# Designing a nanobody against the ribonuclease P protein component

An arginine on a loop of the ribonuclease P protein component sits between two acidic side chains of the starting nanobody. Around it, the target site combines hydrophobic residues, serines and further positive charges. All structures and binding effects here come from computation, and only experiments could confirm them.

Target sequence: MIRETRLRRREDFQRVLSAGRSKSDSLLILKTAPGSTESSRIGIVTSKKLGCAVVRNRVRRRLREILRKAEIKNSIDAVFIARSSAASVPFAELEASACNLMKRVGLVSS

Starting nanobody: QVQLQESGGGLVQAGGSLRLSCAVSGSLSSNTTMDWYRQAPGKQRELVASLFSNGDTDYADSVKGRFTITRDNAKNTVYLQMNSLKPEDTAVYYCHAEDLDISNGGTIYTYWGQGTQVTVSS

Folding the sequences together gives this model.
Amino acid sequence: MIRETRLRRREDFQRVLSAGRSKSDSLLILKTAPGSTESSRIGIVTSKKLGCAVVRNRVRRRLREILRKAEIKNSIDAVFIARSSAASVPFAELEASACNLMKRVGLVSS
Amino acid sequence: QVQLQESGGGLVQAGGSLRLSCAVSGSLSSNTTMDWYRQAPGKQRELVASLFSNGDTDYADSVKGRFTITRDNAKNTVYLQMNSLKPEDTAVYYCHAEDLDISNGGTIYTYWGQGTQVTVSS
Repeated sequence: MIRETRLRRREDFQRVLSAGRSKSDSLLILKTAPGSTESSRIGIVTSKKLGCAVVRNRVRRRLREILRKAEIKNSIDAVFIARSSAASVPFAELEASACNLMKRVGLVSS
Repeated sequence: QVQLQESGGGLVQAGGSLRLSCAVSGSLSSNTTMDWYRQAPGKQRELVASLFSNGDTDYADSVKGRFTITRDNAKNTVYLQMNSLKPEDTAVYYCHAEDLDISNGGTIYTYWGQGTQVTVSS
């Protein structure tokens, strides 16, 4: 099983943000672009309006947990952008949002 | 400093059309997502439409096919064309921006307009 890795470089973030497919709801924005590696690479961006570093890190951890359980397609670069409301919802609601967006943007099989 | 100002709301009969405008003052990065939200009385604010930095759009199911979000970069203005309006579309409509500044360590700046009332009579 190929495990996704993290998108880390600024230029890779910029490319994904300016290209590909985008979907959103009230909790998250998800953007994708074709990847350059066999493993998919996933970046997570959080707003400072989510709260302090502890709150932002919790949102990242929750999204990483959701991604770990998902069957992510190969060779896609993606960026999740957590809206400020993402910090105040139950895990199940964040999971439903993320899973729905991943399906709609084509990051996972429907 | 970025400010968003909505206009174009009003009273319209069911089946009619309105075009909302959101004038942007100040500078937003090339990685900005522009959104329209709405809030009906007694309900939570809901996302209606998004216009992404690459030109892609996305819509709530309740408005898909009837509403169109566009941008005029020369006028620094975002529009929401609302056709085939229904009484259920009655709400305060808010312009919203999420500006991702990659050069500033990936910081997201969030901006809200003050809202414009749309009332659809039956």

Numbering is sequential along each chain, with no antibody scheme. Each step edits the working design, the best nanobody so far, usually in its binding loops, CDR1 to CDR3.

## Step 1: p.Thr33Leu/p.Leu100Arg/p.Ile102Phe

What do three larger side chains in CDR1 and CDR3 do? The variant is predicted to bind more weakly and is discarded. Originally, Thr33, Leu100 and Ile102 rest on target Ile29, Leu17 and Arg10, respectively. The variant has no reliable pose. Burying arginine's charge could be costly, but any of the edits may be responsible.

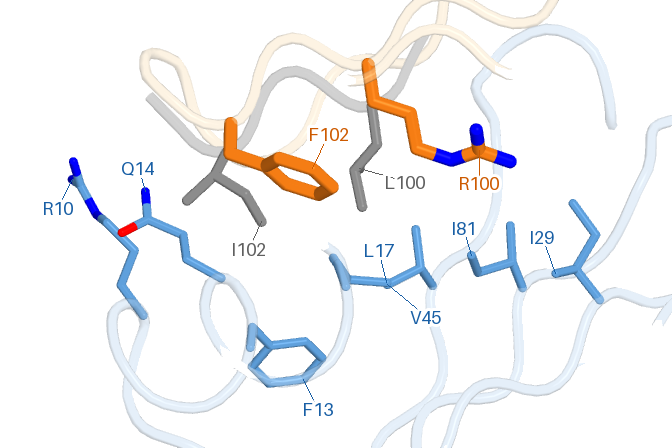
Edits p.Ile102Phe/p.Leu100Arg near target Arg10, Phe13 and Leu17, with old side chains gray, new ones orange and target residues blue. Here and below, any dashes link polar atoms that lie close in one sampled model; only those that persist from model to model count as bonds in the text.

## Step 2: p.Ile102Val

Does one carbon fewer matter here in CDR3? Predicted binding is about the same, so Ile102 stays. Isoleucine lies against target Arg10 and hydrogen-bonds to it through its own backbone, whereas valine only grazes it. That contact apparently contributes little.

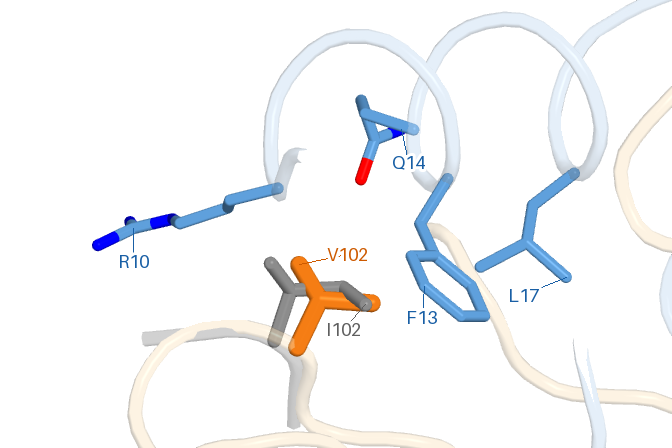
Edit p.Ile102Val beside target Arg10, Gln14 and Leu17.

## Step 3: p.Phe52Trp/p.Asn54Arg

How does a bulkier CDR2 fare? Weaker binding is predicted, and the pair is dropped. Phe52 covers target Ser22, Lys23, Ser24 and Ile29, while Asn54 hydrogen-bonds to the target backbone at Ala19 and Gly20. No dependable pose emerges, so crowding and charge repulsion remain only possible causes.

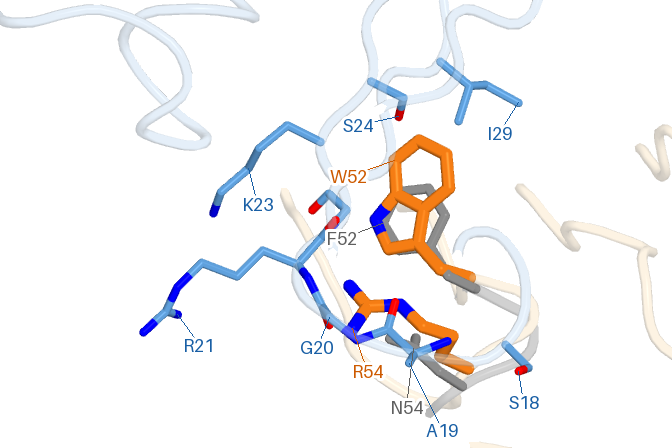
Edits p.Phe52Trp/p.Asn54Arg laid onto the earlier pose, near target Ser18 to Ser24 and Ile29.

## Step 4: p.Asp56Ile

What if a CDR2 acid becomes hydrophobic? This version is predicted to bind more weakly and is set aside. Asp56 merely brushes target Gly20, Arg21 and Ser22, and the variant's pose is uncertain. The contacts explain little, though this polar edge may prefer an acid.

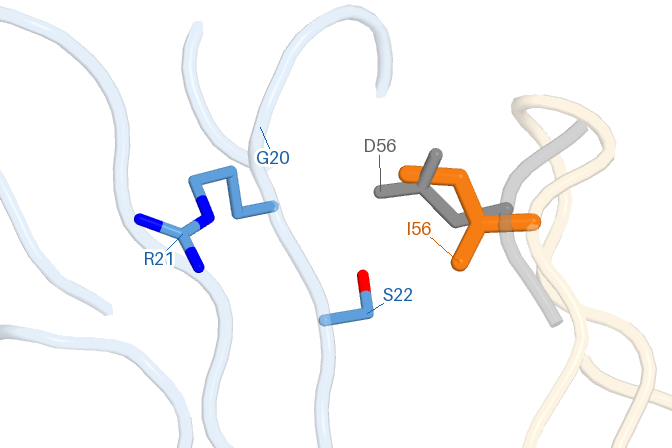
Edit p.Asp56Ile beside target Gly20, Arg21 and Ser22.

## Step 5: p.Thr107Ala

Does this CDR3 hydroxyl matter? The prediction hardly changes, and Thr107 remains. Alanine touches target Lys48 as threonine does, suggesting the hydroxyl is dispensable. Elsewhere, nanobody Ile108 loses target Ile81, and nanobody Lys64 approaches the like-charged target Arg104.

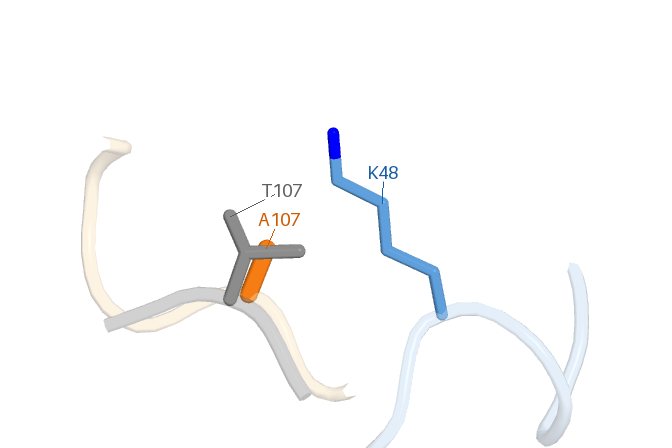
Edit p.Thr107Ala beside target Lys48.

## Step 6: p.Thr110Glu

What does an acid late in CDR3 do? The nanobody is predicted to bind more tightly, and Glu110 joins the working design. Threonine offers only a backbone hydrogen bond to target Lys49. Glutamate keeps it, packs against that lysine and hydrogen-bonds to target Ser47 and Ser84. Its reach and negative charge probably suit these hydroxyls in their basic surroundings.

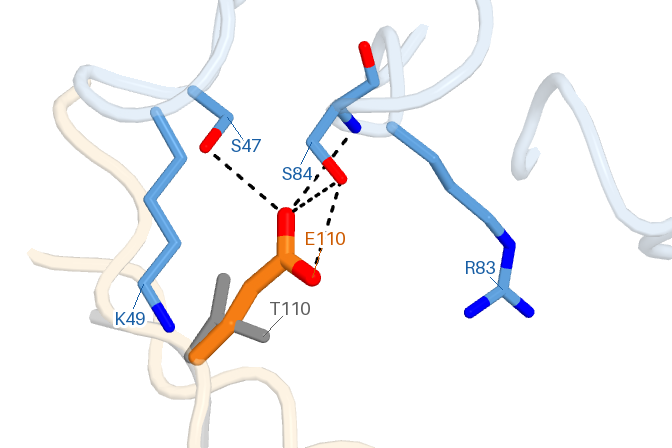
Edit p.Thr110Glu among target Ser47, Lys49, Arg83 and Ser84.

## Step 7: p.Asn54Ser/p.Asp58Gly/p.Leu100Pro

What follows from smaller residues in CDR2 and CDR3? Predicted binding is far weaker, so none is kept. Asn54 bonds to the backbone of target Gly20, Asp58 forms salt bridges with target Lys23 and Arg104, and Leu100 contacts target Leu17, Val45 and Ile81. The variant cannot be placed reliably, perhaps because several supports change at once.

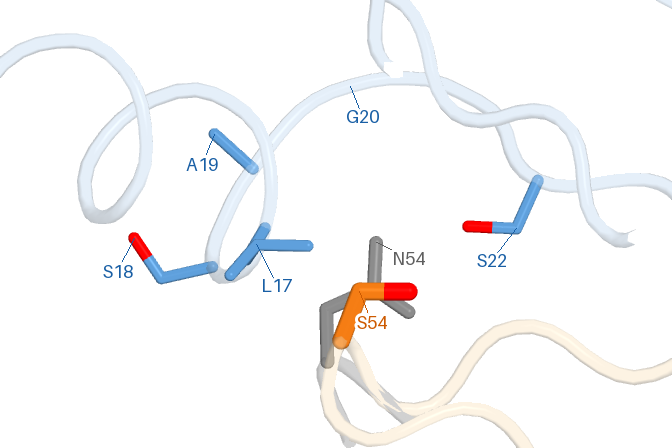
Edit p.Asn54Ser laid onto the earlier pose, near target Ser18, Ala19 and Gly20.

## Step 8: p.Thr33Ala/p.Leu100Val

And if one residue each in CDR1 and CDR3 is trimmed? This variant is predicted to bind much more weakly and is rejected. Thr33 and Leu100 cover hydrophobic target residues, including Ile29, Leu17 and Ile81. Shortening them might leave gaps, but no trustworthy pose shows this.

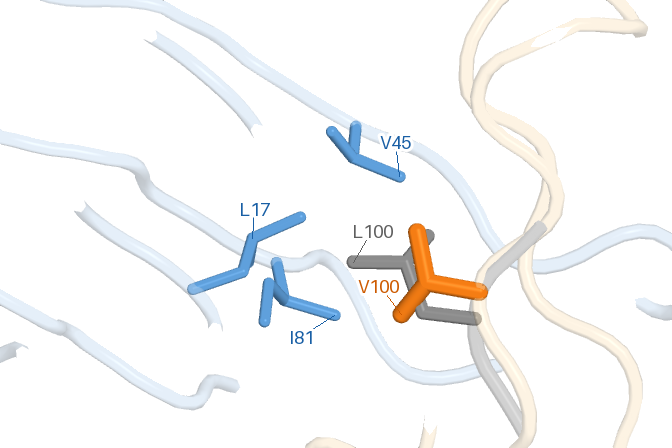
Edit p.Leu100Val near target Leu17, Val45 and Ile81.

## Step 9: p.Asn54Asp/p.Asp58Asn

Can an amide and an acid trade places in CDR2? The swap is predicted to bind more weakly and is not retained. The pose shifts, losing the bond from position 54 to target Gly20 and the salt bridges from position 58 to target Lys23 and Arg104. Net charge is unchanged, so its placement seems to matter.

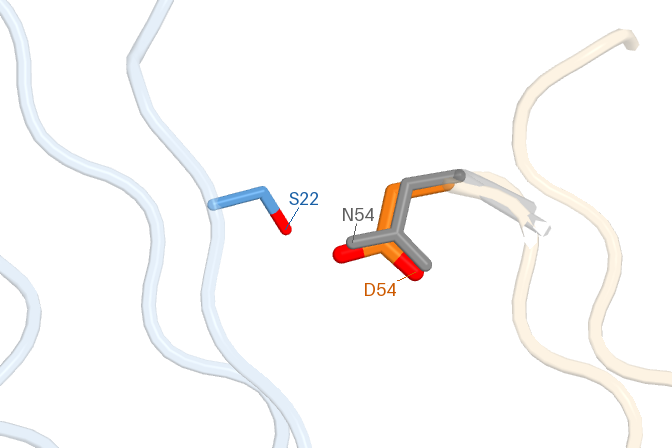
Edit p.Asn54Asp near target Ser22, with the old binder laid onto the new pose.

## Step 10: p.Thr32Val/p.Gly106Pro

How do valine in CDR1 and proline in CDR3 fare together? Tighter binding is predicted, and both carry forward. Position 32 has no consistent target contact before or after. Gly106 skims target Val45 and Thr46, whereas proline packs against target Phe13 and Val45. Its ring may cover that hydrophobic patch and stiffen the loop, although neither edit is tested alone.

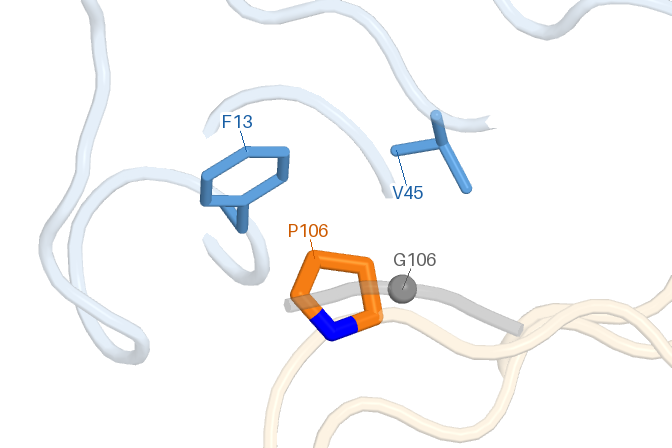
Edit p.Gly106Pro beside target Phe13 and Val45.

## Step 11: p.Ser30Asp/p.Asp56Glu/p.Ser103Asn

What does one polar edit in each loop do? Predicted binding stays roughly level, leaving the working design unchanged. Glu56 reaches further than aspartate, contacting target Arg21 and hydrogen-bonding to target Ser22. Asn103 gains a bond to target Arg10, while position 30 loses its faint touch on target Gln14. The extra bonds bring no evident net benefit.

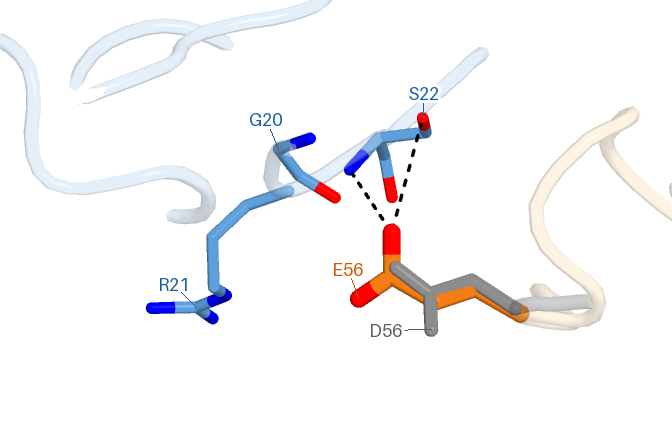
Edit p.Asp56Glu beside target Gly20, Arg21 and Ser22.

## Step 12: p.Ser53Asn/p.Asp56Glu/p.Glu98Asn

What if that CDR2 glutamate comes with two asparagines? The combination is predicted to bind more tightly and becomes the working design. Asn53 keeps serine's bond to the backbone of target Leu17 and adds one to target Lys31. Glu56 again engages target Arg21 and Ser22. In CDR3, position 98 exchanges its salt bridge with target Arg83 for contact with target Ile29. A neutral residue may suit that hydrophobic neighbor, but individual contributions are unresolved.

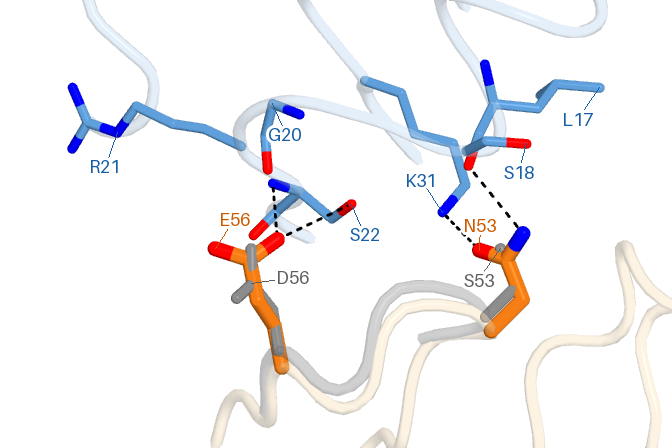
Edits p.Asp56Glu/p.Ser53Asn near target Leu17, Arg21, Ser22 and Lys31.

## Step 13: p.Ile108Leu

Does moving a branch point in CDR3 matter? The leucine version is predicted to bind more tightly and is adopted. Isoleucine contacts target Val45, Thr46, Ser47 and Ile81. Leucine retains the last two and forms backbone-to-backbone hydrogen bonds with target Thr46 and Lys48. Nanobody Asn98 also gains a bond to target Arg83, as framework Tyr37 loses its own. Branching further from the backbone may let the two chains align.

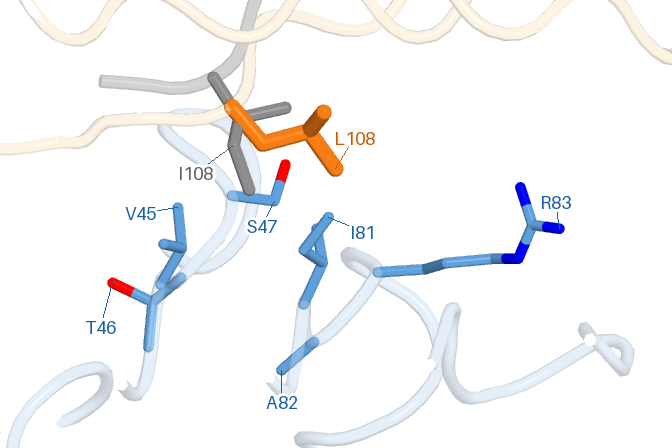
Edit p.Ile108Leu beside target Val45, Thr46, Ser47 and Ile81.

## Step 14: p.Asn98Phe

How does an aromatic ring fare early in CDR3? Much weaker binding is predicted, so Asn98 stays. Phenylalanine touches target Ile29, Ile81 and Arg83 but cannot make asparagine's hydrogen bond to that arginine. Nanobody Leu108 also loses its backbone bond with target Thr46, suggesting that the ring pushes the loop out of position.

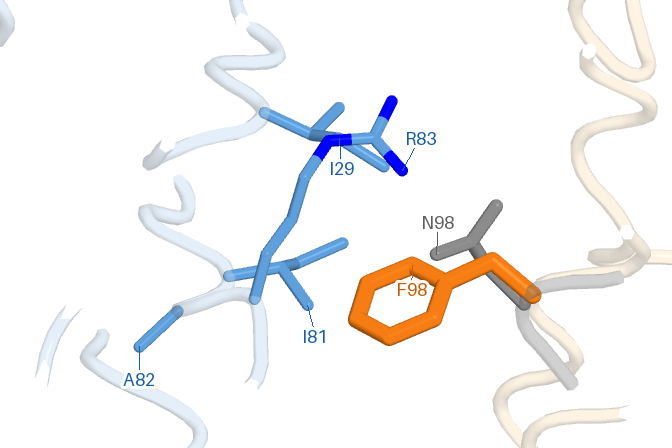
Edit p.Asn98Phe among target Ile29, Ile81 and Arg83.

## Step 15: p.Asn31Tyr

What about a ring in CDR1? Little change in binding is predicted, and Asn31 is retained. Tyrosine replaces the hydrogen bond to target Gln14 with packing and still touches target Leu17. The two interactions seem roughly interchangeable.

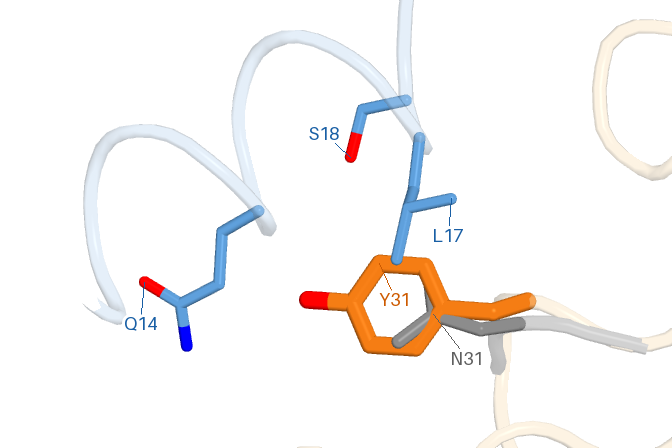
Edit p.Asn31Tyr beside target Gln14, Leu17 and Ser18.

## Step 16: p.Phe52Tyr/p.Leu100Val/p.Ile102Thr

What do two added hydroxyls and a shorter side chain do? The trio is predicted to bind more tightly, and all are kept. In CDR2, Tyr52 still lies along target Ser22 to Ser24, giving up Ile29 but hydrogen-bonding to Ser24. In CDR3, Val100 retains target Leu17 and Ile81 while losing Val45, and Thr102 trades target Arg10 for a bond to Gln14. Nanobody Glu56 loses contacts with target Arg21 and Ser22.

The new hydrogen bonds plausibly help, though no edit is isolated here. Valine's acceptability casts suspicion on p.Thr33Ala in step 8, albeit in a different background.

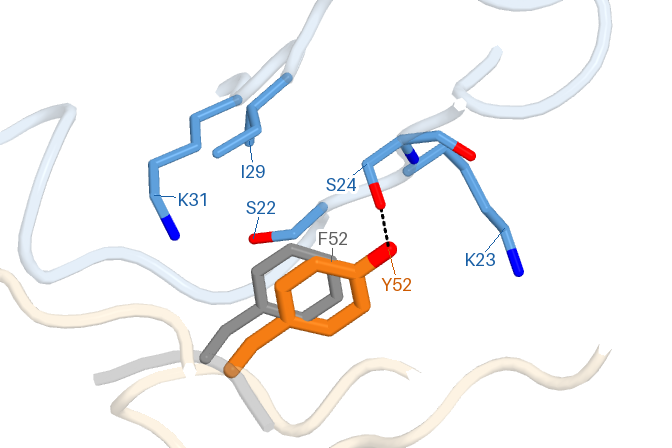
Edit p.Phe52Tyr beside target Ser22, Lys23, Ser24 and Ile29.

## Step 17: p.Tyr52Asn/p.Asp58Glu/p.Thr102Tyr

What if CDR2 loses a ring and lengthens an acid while CDR3 gains a ring? The result is predicted to bind far more weakly and is discarded. Asn52 contacts only target Ser22, and Glu58 forms its salt bridge with target Arg104 instead of Lys23. Tyr102 spreads over target Arg10, Phe13, Gln14 and Leu17, but nanobody Val100 loses target Ile81. Lost coverage of the target strand is one plausible cause.

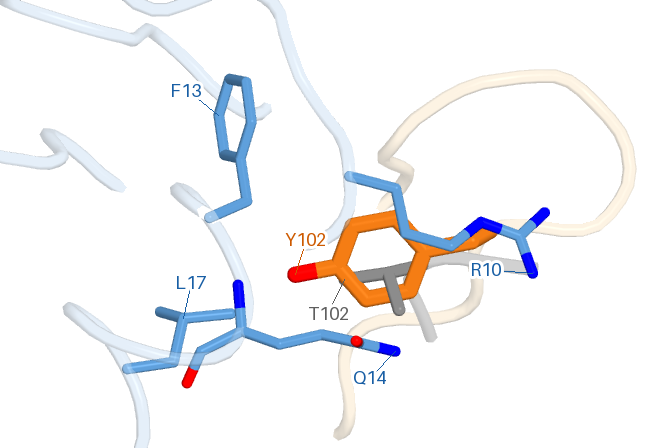
Edit p.Thr102Tyr beside target Arg10, Phe13, Gln14 and Leu17.

## Step 18: p.Thr102Ile

What does restoring this CDR3 isoleucine do? Predicted binding is essentially unchanged, and Thr102 stays. Packing against target Arg10 and Gln14 replaces the hydrogen bond to Gln14. Threonine is therefore unlikely to explain step 16's gain, which points toward Tyr52 or Val100.

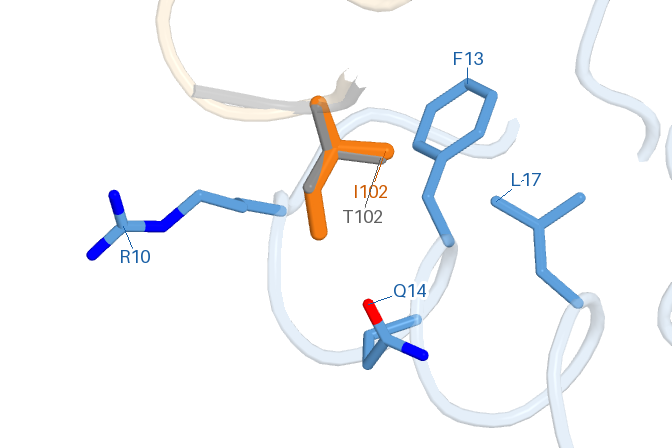
Edit p.Thr102Ile beside target Arg10 and Gln14.

## The resulting design

The best design overall comes from step 16. It has a confidently modelled interface and is predicted to bind far more tightly than the starting nanobody.

Final nanobody: QVQLQESGGGLVQAGGSLRLSCAVSGSLSSNVTMDWYRQAPGKQRELVASLYNNGETDYADSVKGRFTITRDNAKNTVYLQMNSLKPEDTAVYYCHANDVDTSNGPTLYEYWGQGTQVTVSS

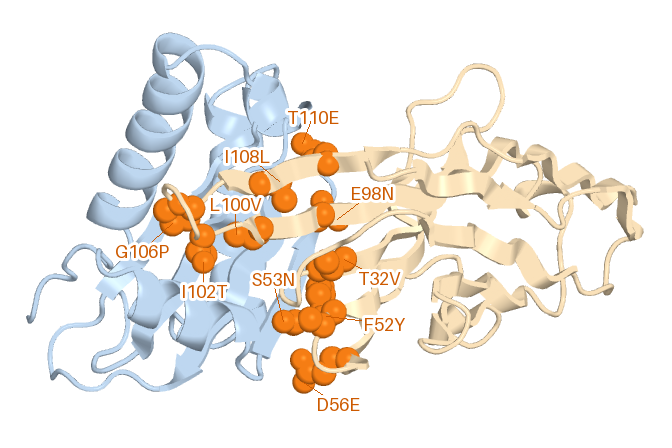
The final complex, with the target pale blue, the binder pale orange and side chains that differ from the start shown as orange spheres.

## What this target wants

The predictions most clearly favor two CDR3 residues, each tested alone: Glu110, reaching target Ser47 and Ser84, and Leu108, pairing with the target backbone at Thr46 and Lys48. Evidence from combined edits supports Pro106 on target Phe13 and Val45, and a modest hydrophobic residue at nanobody position 100 against target Leu17 and Ile81.

Around target Arg83, the favored design pairs Asp35's salt bridge with a compact, polar Asn98, while Thr33 covers target Ile29. In CDR2, it lays an aromatic Tyr52 along target Ser22 to Ser24, uses Asn53 and Asn54 to bond to the target backbone, and places Asp58 by target Lys23.

Nanobody positions 31, 102 and 107 tolerate some variation. The predictions disfavor phenylalanine at 98 and isoleucine at 56 and, less certainly, shrinking 33 or 52 or moving the acid away from 58. Extra contacts are not enough when they come at the expense of neighboring interactions.